# Minibinder variants against RNA pyrophosphohydrolase

The binder covered a surface of loops, helices and strands on RNA pyrophosphohydrolase from Campylobacterota, where aromatic and aliphatic side chains lay among charged ones. The binder itself was an 87-residue minibinder with three helices.

Target sequence: MTDKMEEIPTQKDNKNYRPNVAAIVLSAKYPEKCEVFIASRTDVENAWQFPQGGIDEGENPKEALYRELEEEIGTSHIEIIAEYPEWVSYEFPPAIAEKMKPYDGQIQKYYLVKLKHGAKINIDTHHTPEFSEYKFVPTENIYDYITFFKRTVYKQVLKYFRKEGYI

Starting design: GSPYSPKTNILLYLALFNEAFQKLIKKVDELSEKELEEFKRYAKKMIKIVEANIEKDKREGQDKEIMEFFENYLNSLKEYLKKLEAR

All structures and binding outcomes here were computed, and none was backed by experiment. Each candidate was made from the best design so far, the incumbent, and compared with it. Mutations always refer to the binder.

## 1. Y13F

Binder Y13, in helix 1, lay against target R41, V44, A47, T147 and F149 and hydrogen-bonded to T147. Predicted affinity with Y13F improved over the starting design.

The phenylalanine kept the same neighbours without the hydrogen bond, suggesting that this site needed the ring more than the hydroxyl. Binder Y42 also gained a hydrogen bond to target R151. Y13F was carried forward.

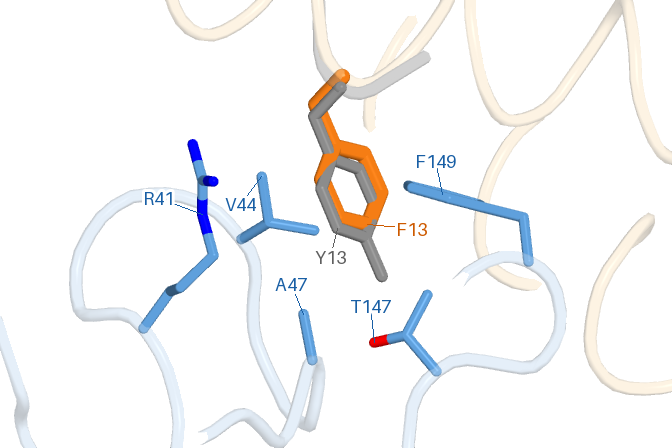
Y13F, with the old side chain in gray, the new one in orange, and target R41, V44, A47, T147 and F149 in blue. Throughout, dashed lines are the polar contacts of just the one model drawn; some don't hold up in repeat predictions, and the text doesn't count them.

## 2. A15W/E19K

In binder helix 1, A15 touched target P93 and I96, and E19 also met that proline. The modelled grip of the A15W/E19K variant loosened greatly.

The tryptophan reached target P93 and A95, the lysine found no lasting partner, and binder L16 lost target P93. A bulky ring may have crowded the target loop, although its effect could not be separated from the charge reversal. The incumbent stayed.

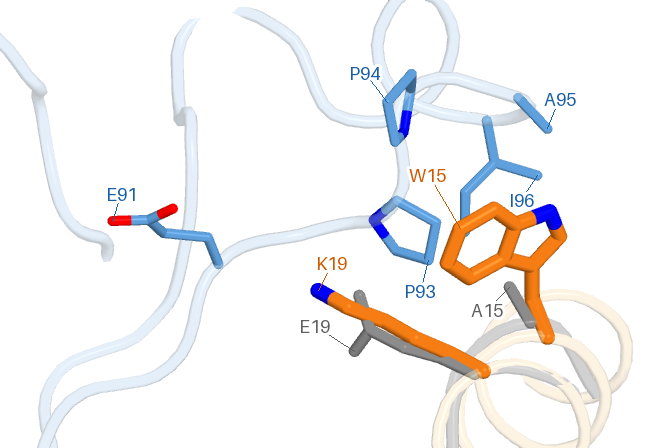
A15W/E19K beside target P93, P94, A95 and I96.

## 3. F21V

Binder F21, in helix 1, rested on target F148. In the F21V variant, the binder's predicted hold was stronger.

Valine still reached target F148, while contacts shifted around it: binder F17, F39 and Y42 gained target K150, R151 and T147, respectively, and binder F13 lost target T147 and F149. The smaller side chain perhaps let its neighbours settle more favorably. F21V was kept.

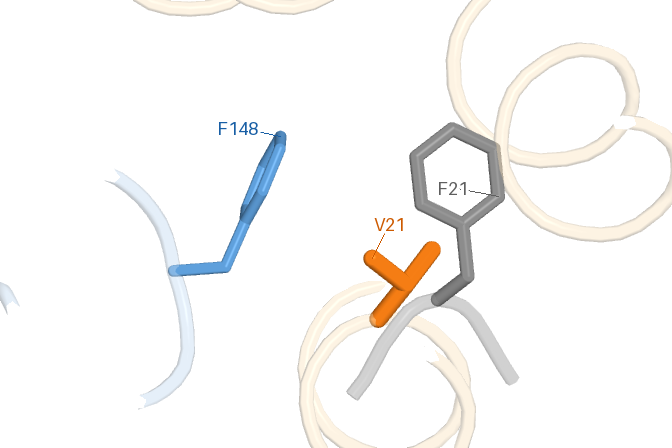
F21V next to target F148.

## 4. I10L/L77I

Binder I10, in helix 1, contacted target D43, and binder L77, in helix 3, contacted target F148. I10L/L77I made computed binding weaker.

The new leucine stayed against target D43, but the isoleucine had no stable contact. The contacts that binder F17, F39 and Y42 had just gained disappeared, while those F13 had lost returned. Altered branching may have disturbed the packing, but neither mutation could be blamed alone. The pair was dropped.

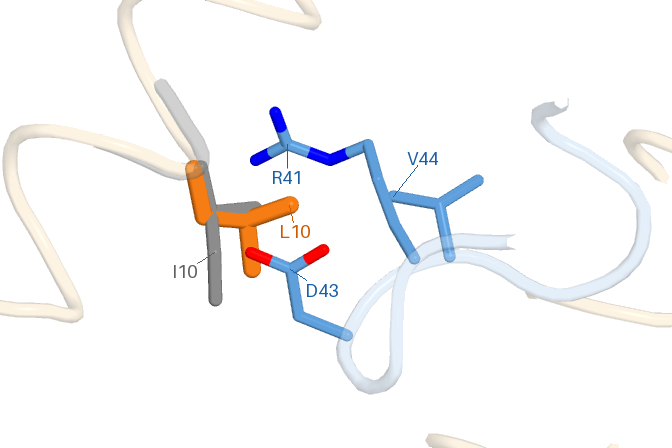
I10L with target R41, D43 and V44.

## 5. R41Y

Binder R41, in helix 2, only grazed target D144. Swapped into the incumbent, R41Y did not appreciably alter predicted binding.

The tyrosine made no persistent contact, and binder F39 lost target R151. The position seemed too peripheral to matter much, and the arginine was retained.

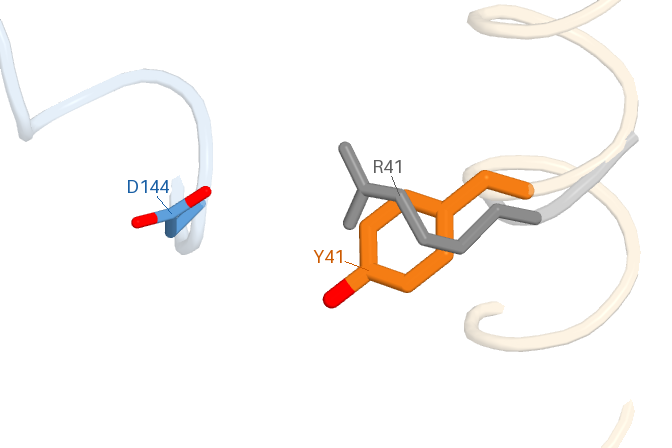
Binder mutation R41Y near target D144.

## 6. L16Q

Binder L16, in helix 1, nestled among target Y90, P93 and F149. Predicted affinity with L16Q declined steeply from the incumbent.

Glutamine kept target Y90 and F149 and hydrogen-bonded to target K150, but it lost the proline, and the binder shifted on the surface. The new bond probably could not repay the cost of placing a polar amide among nonpolar rings. Leucine stayed.

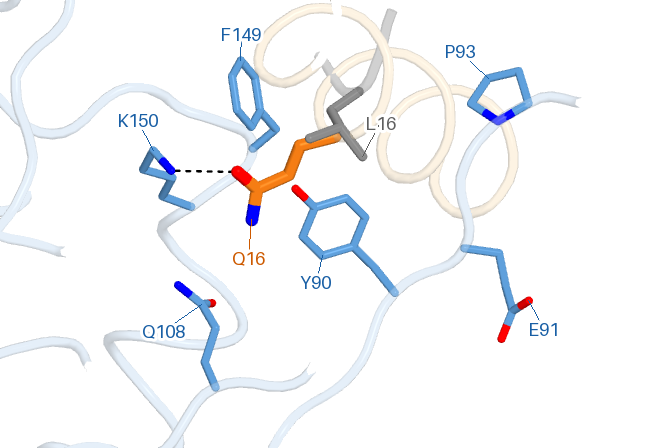
L16Q among target Y90, P93, F149 and K150.

## 7. Y4M/E65D

Binder Y4, in the N-terminal loop, leaned on target M100 and hydrogen-bonded to its backbone. Binder E65, in helix 3, formed a salt bridge with target K99. The Y4M/E65D variant's grip was predicted to loosen.

Methionine touched target R18 and M100 without the hydrogen bond, and the shorter aspartate scarcely reached target K99. Either lost polar interaction could have accounted for the decline. Neither mutation was kept.

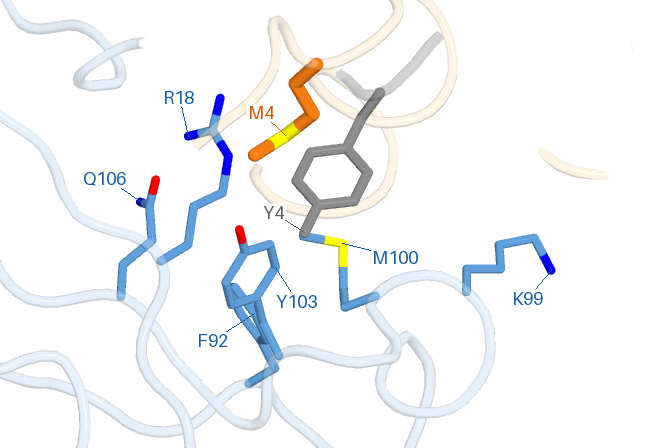
Y4M with target R18, K99 and M100.

## 8. F17E

Binder F17, in helix 1, sat against target F148, F149 and K150. In the F17E variant, the modelled hold on the target was stronger.

Glutamate lay along target T147, F148 and F149, hydrogen-bonding to the threonine and to the backbone of the phenylalanines. Backbone NH groups at the start of a helix often lack partners, and a carboxylate can accept bonds from them, which likely explained the gain. F17E joined the incumbent.

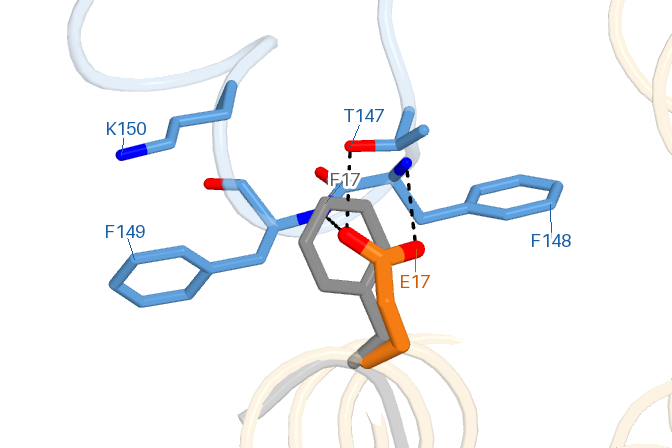
F17E against target T147, F148, F149 and K150.

## 9. E17Q

Binder E17 now bonded to target T147 and the backbone of F148 and F149. E17Q made predicted binding essentially no different.

Glutamine preserved those hydrogen bonds, though with less packing. This suggested that hydrogen bonding mattered more here than negative charge. The incumbent kept its glutamate.

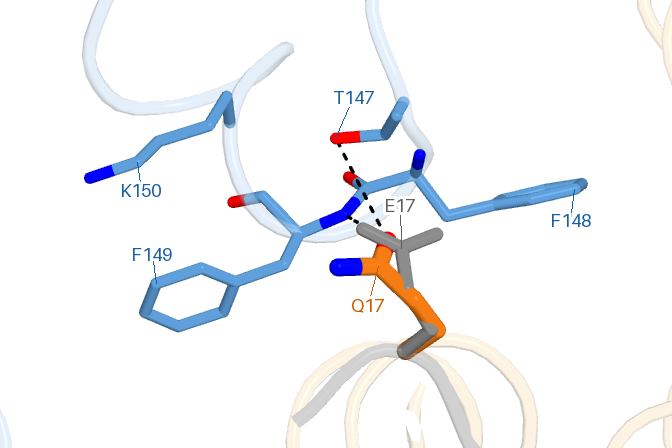
E17Q against target T147, F148, F149 and K150.

## 10. Y42H

Binder Y42, in helix 2, touched target F148 and hydrogen-bonded to the backbone of target I146. Introduced into the incumbent, Y42H left computed binding about the same.

Histidine reproduced both interactions, so either polar ring appeared adequate. Tyrosine was retained.

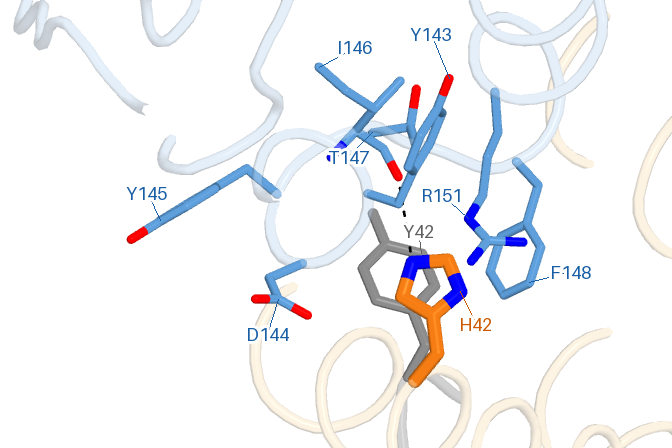
Y42H near target I146, T147, F148 and R151.

## 11. I49V

Binder I49, in helix 2, contacted target N46. Predicted affinity with I49V showed no real departure from the incumbent.

Valine reached the same asparagine, implying that isoleucine's extra carbon added little. The mutation was not adopted.

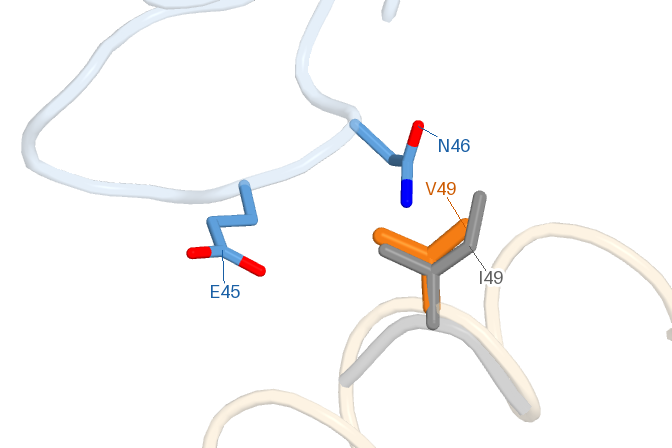
I49V beside target E45 and N46.

## 12. I10Y

Binder I10, in helix 1, rested against target D43. The modelled grip of the I10Y variant neither tightened nor loosened appreciably.

Tyrosine kept that contact, reached target V44 and hydrogen-bonded to the backbone of target D43. Elsewhere, binder L12 lost target I96, so gains and losses may have cancelled. The incumbent stood.

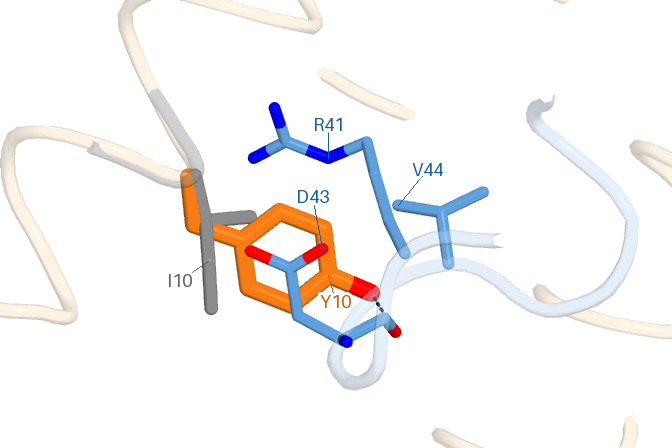
I10Y with target R41, D43 and V44.

## 13. P3D

Binder P3, in the N-terminal loop, lay against target R18. In the P3D variant, the expected hold was about unchanged.

Aspartate gave up that contact and sat near the like charge of target D56. These local changes did not explain the neutral result, though new contacts by binder T8, I10 and Y42 may have compensated. Proline stayed.

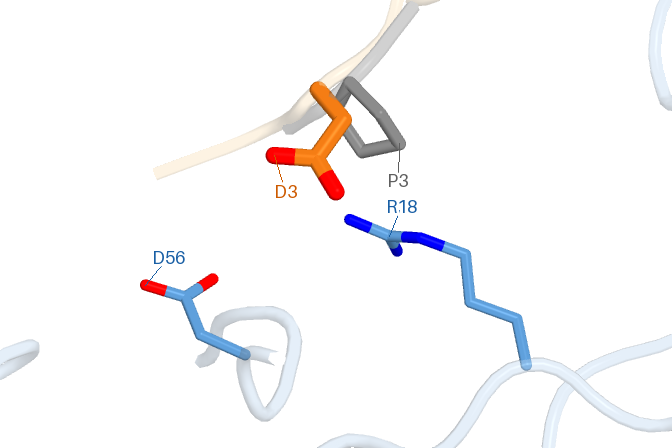
P3D near target R18 and D56.

## 14. F39E/L77I

Binder F39, in helix 2, touched target F148 and R151, and binder L77, in helix 3, touched target F148. F39E/L77I made predicted binding stronger.

Glutamate formed a salt bridge with target R151, replacing the one from binder E38. This time the isoleucine kept contact with target F148, which binder Y73 also reached. The new charge pairing was a plausible cause, but neither mutation was tested alone. Both were carried forward.

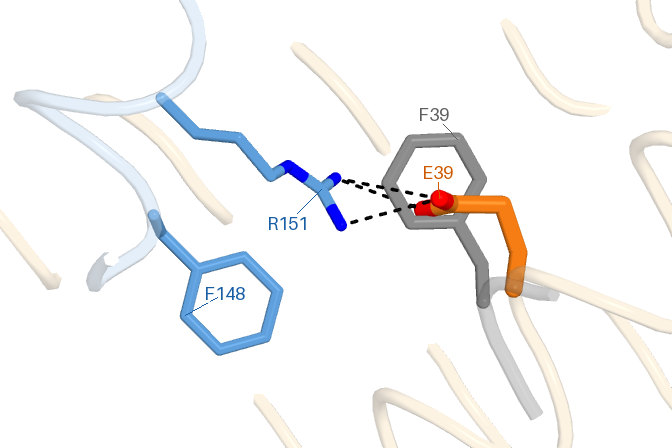
F39E with target F148 and R151.

## 15. L12V/E19W

In helix 1, binder L12 contacted target F92, I96 and M100, and binder E19 contacted target P93. Placed in the incumbent, L12V/E19W did not noticeably alter modelled binding.

Valine kept the leucine's partners, and tryptophan spread over target F92, P93 and P94. The mutations may each have been neutral or may have offset one another. Neither was kept.

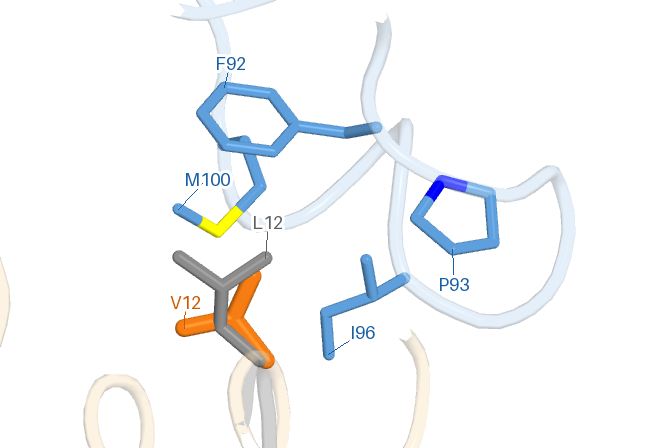
L12V among target F92, P93, I96 and M100.

## The resulting design

Candidate 14 was the best overall, carrying Y13F/F17E/F21V/F39E/L77I. Its predicted binding was far better than that of the starting design, and its interface was modelled with confidence.

Final sequence: GSPYSPKTNILLFLALENEAVQKLIKKVDELSEKELEEEKRYAKKMIKIVEANIEKDKREGQDKEIMEFFENYLNSIKEYLKKLEAR

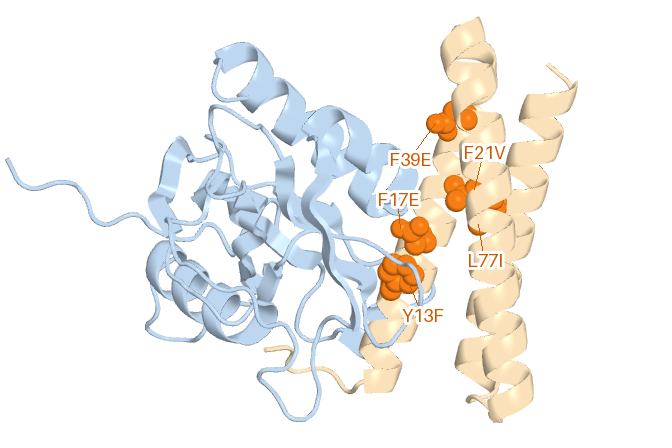
The whole final complex, with the target in pale blue, the binder in pale orange and the side chains that differ from the start as orange spheres.

## What the target wanted from a binder

The predictions favored a largely nonpolar face on binder helix 1: phenylalanine at 13 against target R41, V44 and A47, leucine at 16 among target Y90, P93 and F149, and a compact valine at 21. All three binder helices converged on target F148.

Polar side chains were favored where they had well-placed partners. Binder position 17 suited a hydrogen-bond acceptor, glutamate or glutamine, facing the backbone of target F148 and F149. The best design also paired binder E39 with target R151. Binder positions 3, 41, 42 and 49 tolerated the substitutions tried, as position 10 did tyrosine, without predicted gain.

The predictions argued most strongly against polar glutamine at binder position 16 and against tryptophan at 15 combined with lysine at 19. They also disfavored I10L/L77I as a pair, and giving up both the hydrogen bond of binder Y4 and the salt bridge of binder E65.